# Editing a nanobody against a ubiquitin-like protein

The target is a ubiquitin-like domain-containing protein from Blepharisma stoltei.

Target sequence: MRITIEPERTLGIEAISVDPNYDDTIENVMCLISLKITTVSSSELELIYNGRLLPLSTTLDKQNIREGHTLQLKRRRTSCCTLL

Starting nanobody, numbered sequentially along the chain: QVQLQESGGGVVGPGGSLRLACAFSGRISDFRLLAWFRQTPGEERDFVAAIMASSSSTSYGDFVEGRFTITRDNAKNTVNLQMNFLKPEDTADYYCAAVRPRNPGSFEYYWGQGTQVTVSS

Predicted complex (target, then binder):
């Protein structure tokens, strides 16, 4: 299936498309994304669908992600270390 | 330890075809995906094509425009890139890569030595 990856504006990268299978994990999708971006490490990123953070171990079909859907790519926001 | 060896590069005219092959010394199943990249002098490596090691999922760089096809042969432990309708802009060193998780969300890349493709009149 084809899905769109829409990065948040602050990442400074353009939307990209990937063609995963329905049973691919979110980590597999992140691997496909890492092939197309060079300016940000995939370890600093997370995927969001319908306002929900997608864990790496779930699959596209378990999240009801289908052909033509869009996932949001955002910088991880778990760190208080940005205040150091 | 994993070793990757590319072959099939060469010189062709515009509109020509080449088939690149990548042979692995390890098992394809030890990796998440297998890929081709290319590089011209003075530029960063550019993504060409990828195939998942355990499924039929593929991905291509936008410049490919349907001209290239990546395939996997698990019996021969190889990954191939069929390149059609070649343009002078496709001239580059082409690298095979194998990719696996290192830590959650990060990936380790293993690279071949590269094979030169030259498209000239």
């Amino acid at each position: 299936m084809r899905i769109t990856i829409e990065p948040e504006r602050t990442l400074g990268i353009e939307a990209i498309s990937v063609d995963p299978n329905y049973d691919d994990t979110i980590e597999n999708v992140m691997c496909l994304i890492s092939l197309k971006i060079t300016t940000v490490s995939s370890s600093e990123l997370e995927l969001i669908y319908n306002g929900r953070l997608l864990p790496l171990s779930t699959t596209l079909d378990k999240q009801n992600i289908r052909e033509g859907h869009t996932l949001q790519l955002k910088r991880r926001r778990t760190s208080c270390c940005t205040l150091l | 330890q994993v070793q990757l060896q590319e072959s099939g590069g060469g010189v062709v005219g515009p509109g020509g075809s080449l088939r690149l092959a990548c042979a692995f010394s390890g098992r394809i199943s030890d990796f998440r995906l297998l890929a081709w990249f290319r590089q011209t002098p003075g530029e960063e490596r550019d993504f060409v094509a990828a195939i998942m090691a355990s499924s039929s999922s593929t991905s291509y760089g936008d410049f490919v425009e349907g001209r290239f096809t990546i395939t996997r042969d698990n019996a021969k432990n190889t990954v191939n890139l069929q390149m059609n309708f070649l343009k002078p802009e496709d001239t580059a060193d082409y690298y095979c890569a194998a990719v696996r998780p290192r830590n959650p969300g990060s990936f380790e890349y293993y690279w071949g030595q590269g094979t030169q493709v030259t498209v000239s009149s």

Every structure and effect here is computed, and none has been confirmed by experiment.

## CDR2 and CDR3 at the target's loops and helices

Will the target be bound less tightly after S56L+Y109L? Yes, less tightly, the prediction says. In CDR3, Y109 hydrogen-bonds to target S34 and rests against L35, and leucine keeps neither contact. In CDR2, position 56 has little hold on the target before or after. Losing the tyrosine is a plausible cause, though the paired edits cannot be separated. The starting design remains the running best.

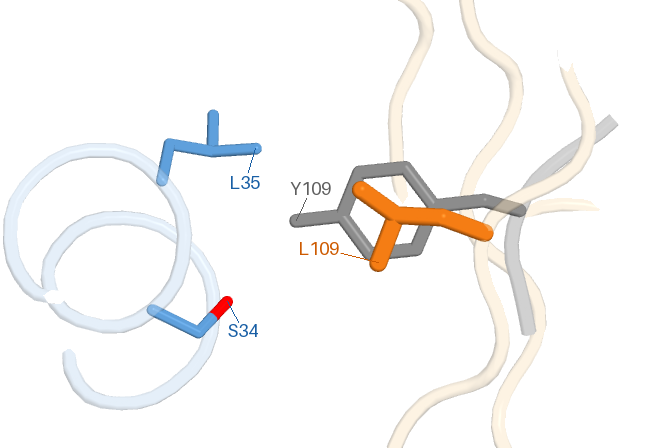
Y109L beside target S34 and L35, with the old side chain in gray, the new one in orange and target residues in blue. Each close-up shows one of several predicted models, with close polar atoms joined by dashes; the text counts only contacts that most of the models share.

Is binding enhanced in the S57N+F107E mutant? No, predicted binding is diminished. The ring of F107 in CDR3 lies against target E27, M30, C31, S34 and S42, whereas glutamate offers only a hydrogen bond to S42. A charged group probably replaces that broad packing poorly. In CDR2, N57 touches target N21 but gives up serine's hydrogen bonds to N21 and D24.

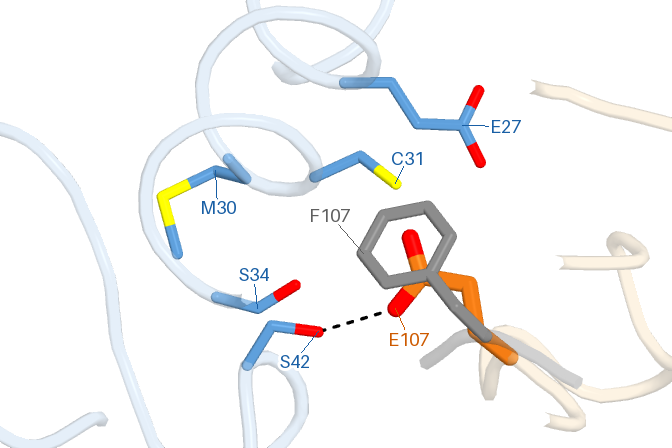
F107E among target E27, M30, C31, S34 and S42.

In which direction does S59D+F107Y shift affinity? Neither; predicted affinity is about the same. In CDR2, D59 gains a salt bridge to target K36 and contacts with V18 and D19, but sits near D19's like charge. Y107 keeps a ring against target C31 and S34 and bonds to the C31 backbone, while losing phenylalanine's other contacts. Gains and losses may cancel, and neither edit is kept.

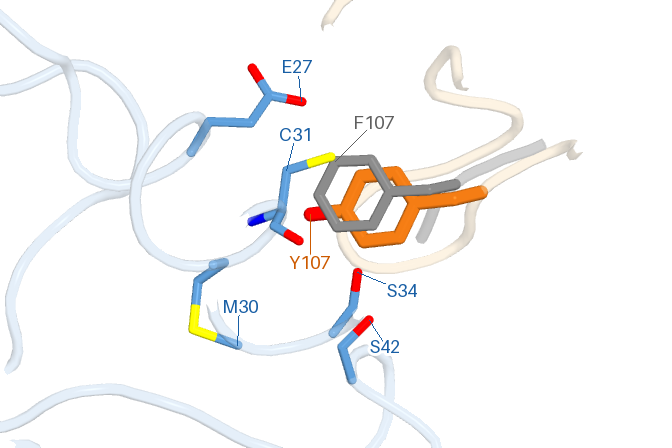
F107Y with target E27, M30, C31, S34 and S42.

What does L33N+G105S do to binding strength? Predicted strength falls sharply. In the running best, L33 in CDR1 meets target C31 and L35, and the backbone of G105 in CDR3 hydrogen-bonds to target E27, S42 and S43. The mutant cannot be placed reliably, so its contacts are unknown. A polar amide may suit the nonpolar patch badly, or CDR3 may need glycine's flexibility.

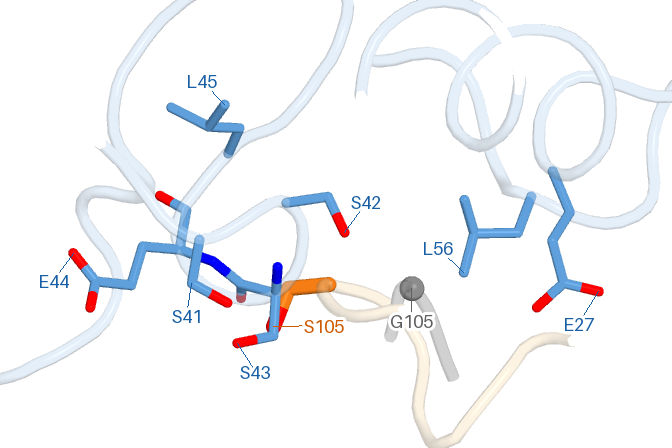
G105S, with the mutant laid onto the earlier design's pose, near target E27, S42, S43 and L56.

## Around target E27 and C31

Does V99H+P101K loosen the hold on the target? Yes, binding is expected to be weaker. Both edits lie in CDR3. H99 makes fuller contact with target C31 than valine did, but K101 finds no lasting partner, although the proline it replaces grazed target E27. Further along, G105 loses its bonds to target S42 and S43, which suggests a disturbed loop.

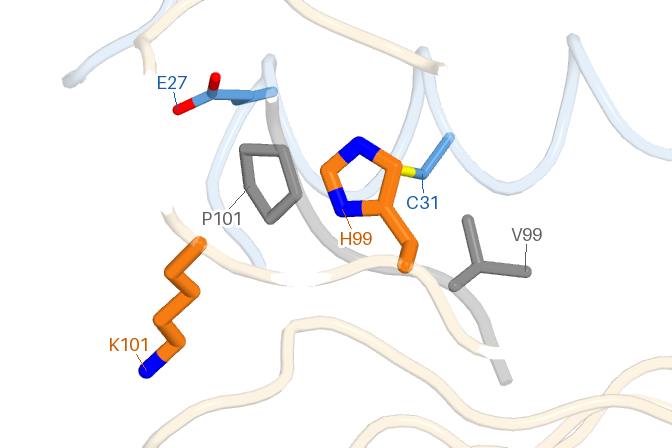
V99H+P101K beside target E27 and C31.

Does L33I+S55K enhance binding? No, computed binding is diminished. I33 keeps leucine's contacts with target C31 and L35 and adds L32. In CDR2, K55 forms salt bridges to target D23 and D24, where serine only brushed the surface. G105 does lose its bond to target E27, but these mostly favorable-looking changes do not readily explain the result.

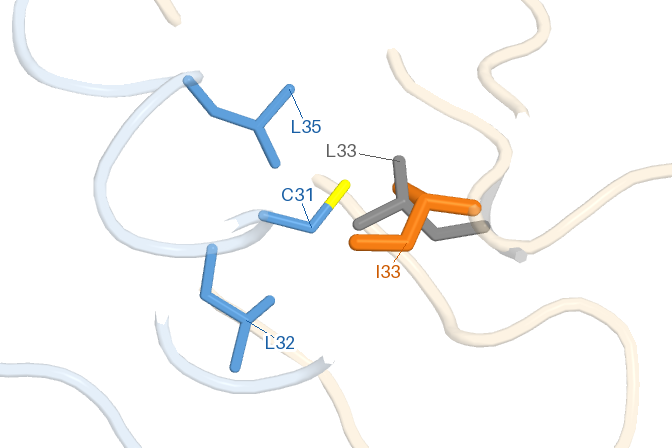
L33I against target C31, L32 and L35.

Which way does affinity move with G105W+Y109S? Steeply downward, by prediction. W105 leans on target R76 in place of glycine's backbone bonds to E27, S42 and S43, while S109 scarcely reaches target S34 and L35, which tyrosine held. The whole nanobody shifts, perhaps because tryptophan cannot fit where glycine sat.

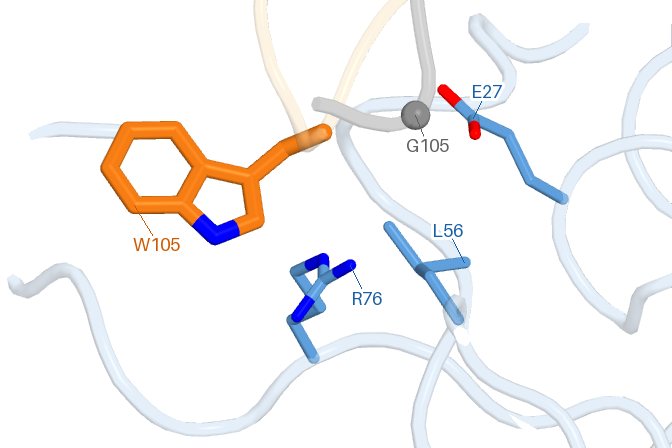
G105W with target E27, L56 and R76.

How does S56G+P101V affect binding strength? Predicted strength increases. V101 settles against target E27, which proline only grazed, while G56 has no lasting contact. Y109 gains a bond to the backbone of target S34, though S57 and G105 each lose a bond. Better packing or more freedom in the loops could be responsible. This mutant becomes the running best.

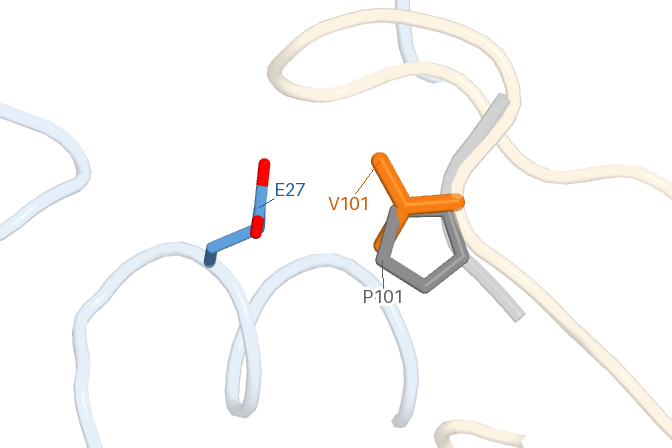
P101V next to target E27.

## The helix face toward target L35

Will the target be held less tightly after L33G+P104I? Yes, far less tightly in the prediction. Glycine removes the side chain that covered target C31 and L35, leaving only a glancing touch on C31. In CDR3, I104 makes firmer contact with target L56 than proline did. Lost packing may be the cost, although both edits also loosen backbone constraints and could alter loop shape.

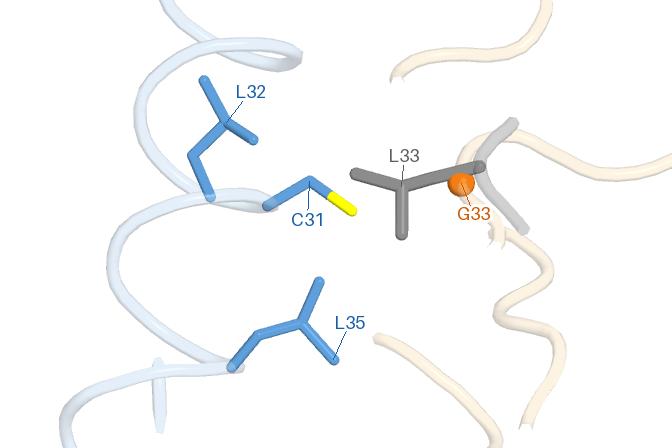
L33G facing target C31, L32 and L35.

Is binding enhanced by S57R+Y109E? Yes, it is predicted to be. R57 lies against target N21 and hydrogen-bonds to it, where serine now had only a faint contact. E109 loses tyrosine's hydrogen bonds yet stays against target S34 and L35, as the earlier leucine and serine did not. Framework D62 also gains a salt bridge to target R2. Neither edit can be credited alone, and both enter the running best.

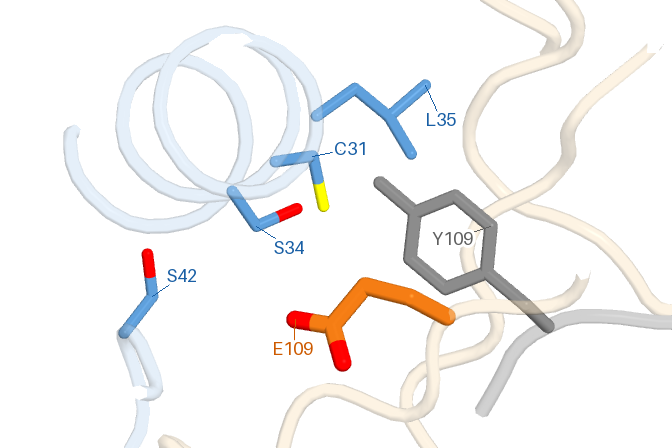
Y109E with target C31, S34, L35 and S42.

## CDR1 and CDR2 near target N28 and L32

In which direction does R32L+M52I move affinity? Downward; predicted affinity drops greatly. R32 in CDR1 makes a salt bridge to target E27 and a hydrogen bond to N28. Leucine can form neither and keeps only the contact with target C31. In CDR2, I52 retains methionine's contact with target N28 but loses L32. The missing polar bonds are the likelier cause.

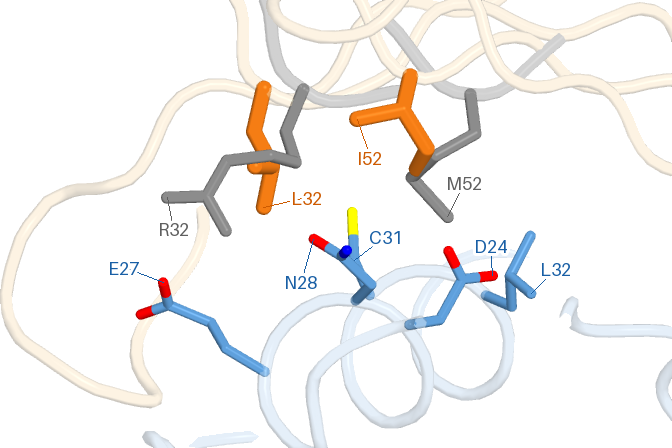
R32L+M52I among target D24, E27, N28, C31 and L32.

What is the impact of R32L+L33A? Modelled binding strength decreases greatly. The bonds to target E27 and N28 vanish again, and alanine gives up most of leucine's contact with C31, L32 and L35. The nanobody shifts, and its A97 and V99 leave target L35. Both mutants carrying R32L fare badly, which points to the arginine without isolating it.

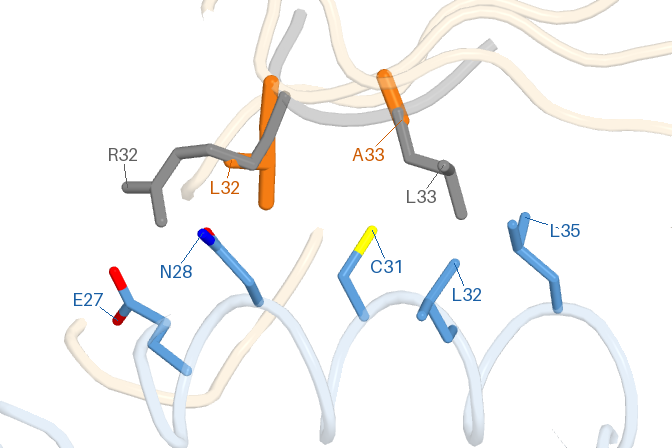
R32L+L33A with target E27, N28, C31, L32 and L35.

Will L33A+M52I bind the target less tightly? Yes, less tightly, as computed. I52 keeps methionine's contacts with target N28 and L32, but A33 only skims C31, and target L35 loses its packing with binder positions 33, 97 and 109. Thinner cover over this nonpolar patch probably explains the loss. It is milder than in either R32L mutant, consistent with R32 mattering.

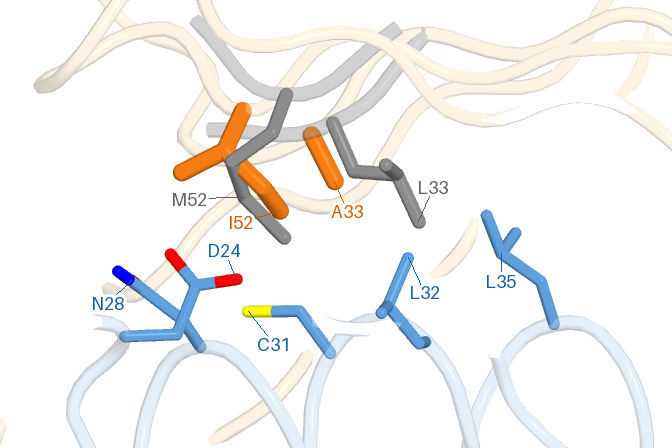
L33A+M52I with target D24, N28, C31, L32 and L35.

Does the L33A+M52I+R57G mutant show enhanced binding? Yes, predicted binding is enhanced. A33 and I52 touch the target as in the previous mutant, while G57 trades arginine's hold on target N21 for light contacts nearby. The nanobody shifts: S55 now hydrogen-bonds to target N21 and D24, and framework F47 regains target L35.

Only R57G separates this mutant from the previous one, so it earns the credit in this background. Removing the long side chain may let CDR2 settle closer. All three edits join the running best.

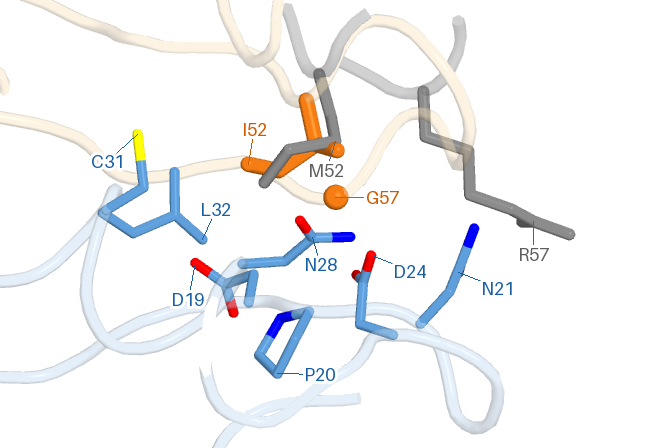
M52I+R57G near target D19, P20, N21, D24, N28 and L32.

## The CDR3 tip and the neighboring loops

Which way does S55D+P104V+G105S shift affinity? Far downward, according to the prediction. D55 loses serine's hydrogen bond to target D24 and puts a negative charge beside both D23 and D24, where repulsion is likely. V104, like proline, hardly meets the target. S105 keeps the backbone bond to target S42 and exchanges E27 for S43. The share of each edit is unknown.

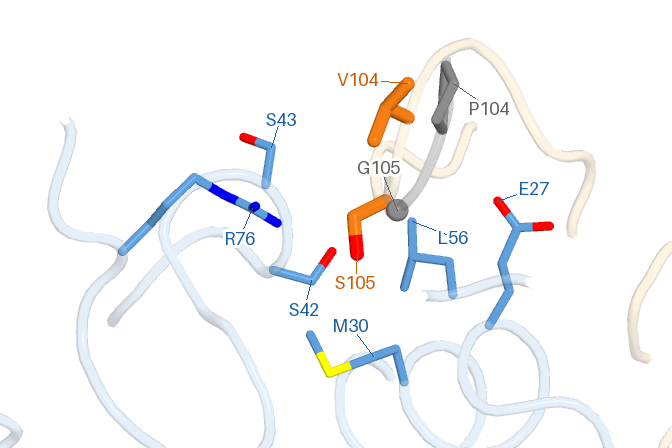
P104V+G105S near target E27, S42, S43 and L56.

What happens to binding strength with S59D+F107M? It is predicted to fall sharply. D59 leaves target L32 for salt bridges to R2 and K36, again near D19's like charge. Its neighbors T58 and Y60 lose their backbone bonds to target D19 and K36. M107 reaches target E27, M30 and C31 but loses S34 and S42. S59D was tolerated alongside F107Y, so the missing ring may matter, though the background has also changed.

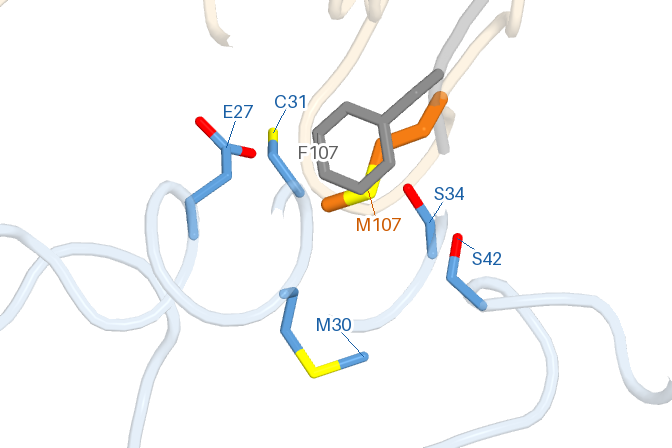
F107M among target E27, M30, C31, S34 and S42.

Is the target bound less tightly after A33W+G105Y? Yes, weaker binding is expected. W33 reaches target C31 and L35, where alanine made little contact, but R32 loses its bond to target N28, F37 leaves target L35 and V99 leaves target C31. Y105 gives up glycine's bonds to target E27 and S42 and finds no stable replacement. The bulky rings may disrupt more than they add.

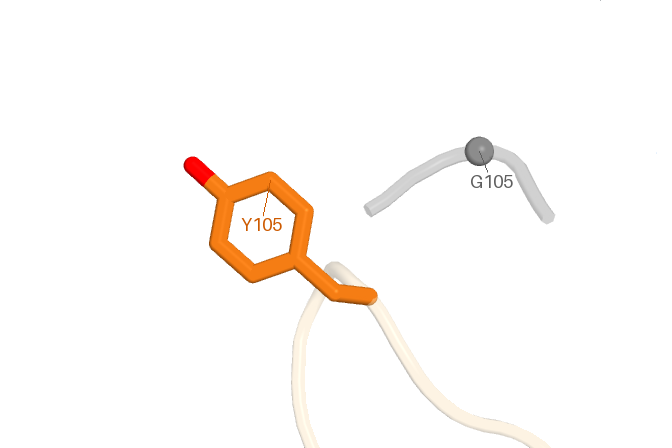
G105Y, with the old binder laid onto the new pose and no target residue close enough to be drawn.

## The whole interface

The best design overall is the L33A+M52I+R57G mutant, predicted to bind far better than the starting nanobody. Relative to that start, it carries L33A+M52I+S56G+S57G+P101V+Y109E.

Final sequence: QVQLQESGGGVVGPGGSLRLACAFSGRISDFRALAWFRQTPGEERDFVAAIIASSGGTSYGDFVEGRFTITRDNAKNTVNLQMNFLKPEDTADYYCAAVRVRNPGSFEEYWGQGTQVTVSS

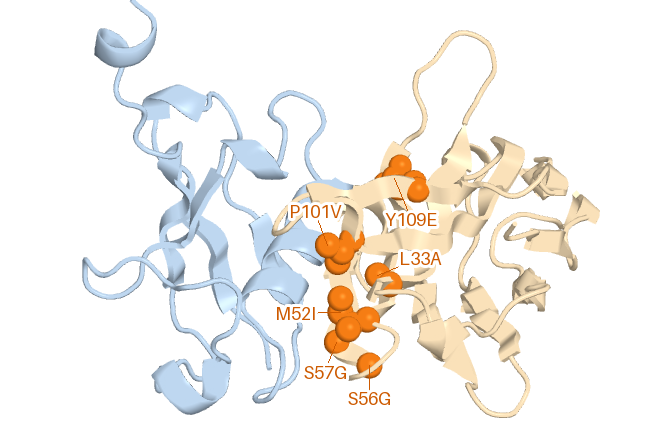
The final complex, with the target in pale blue, the binder in pale orange and side chains that differ from the start as orange spheres.

So what does this target want? Along its helix from E27 to K36, the predictions favor an arginine at binder position 32 to bond with target E27 and N28, and an aromatic ring at 107 against target C31 and S34. Nonpolar side chains complete the cover: F37, F47 and V99 around target L35, I52 on target N28 and L32, and V101 on target E27. Framework Y60 and D62 hold target K36. At 109, tyrosine and glutamate both appear in favored designs, while leucine and serine appear only in disfavored ones.

On either side of that helix, the predictions favor small residues. Glycine at 105 offers its backbone to target E27 and S42, and every mutant replacing it fares worse, though always alongside other edits. In CDR2, glycines at 56 and 57 accompany hydrogen bonds from S55 to target N21 and D24 and from T58 to target D19. Position 33 depends on its surroundings: leucine serves in the earlier designs, and alanine comes out ahead only together with I52 and G57.

The predictions argue against removing R32's polar bonds or the ring at 107, adding bulk at 105, and placing an acid beside target D23 and D24. They also caution against trusting a new salt bridge by itself, since those from K55 and D59 come with no overall gain in predicted binding.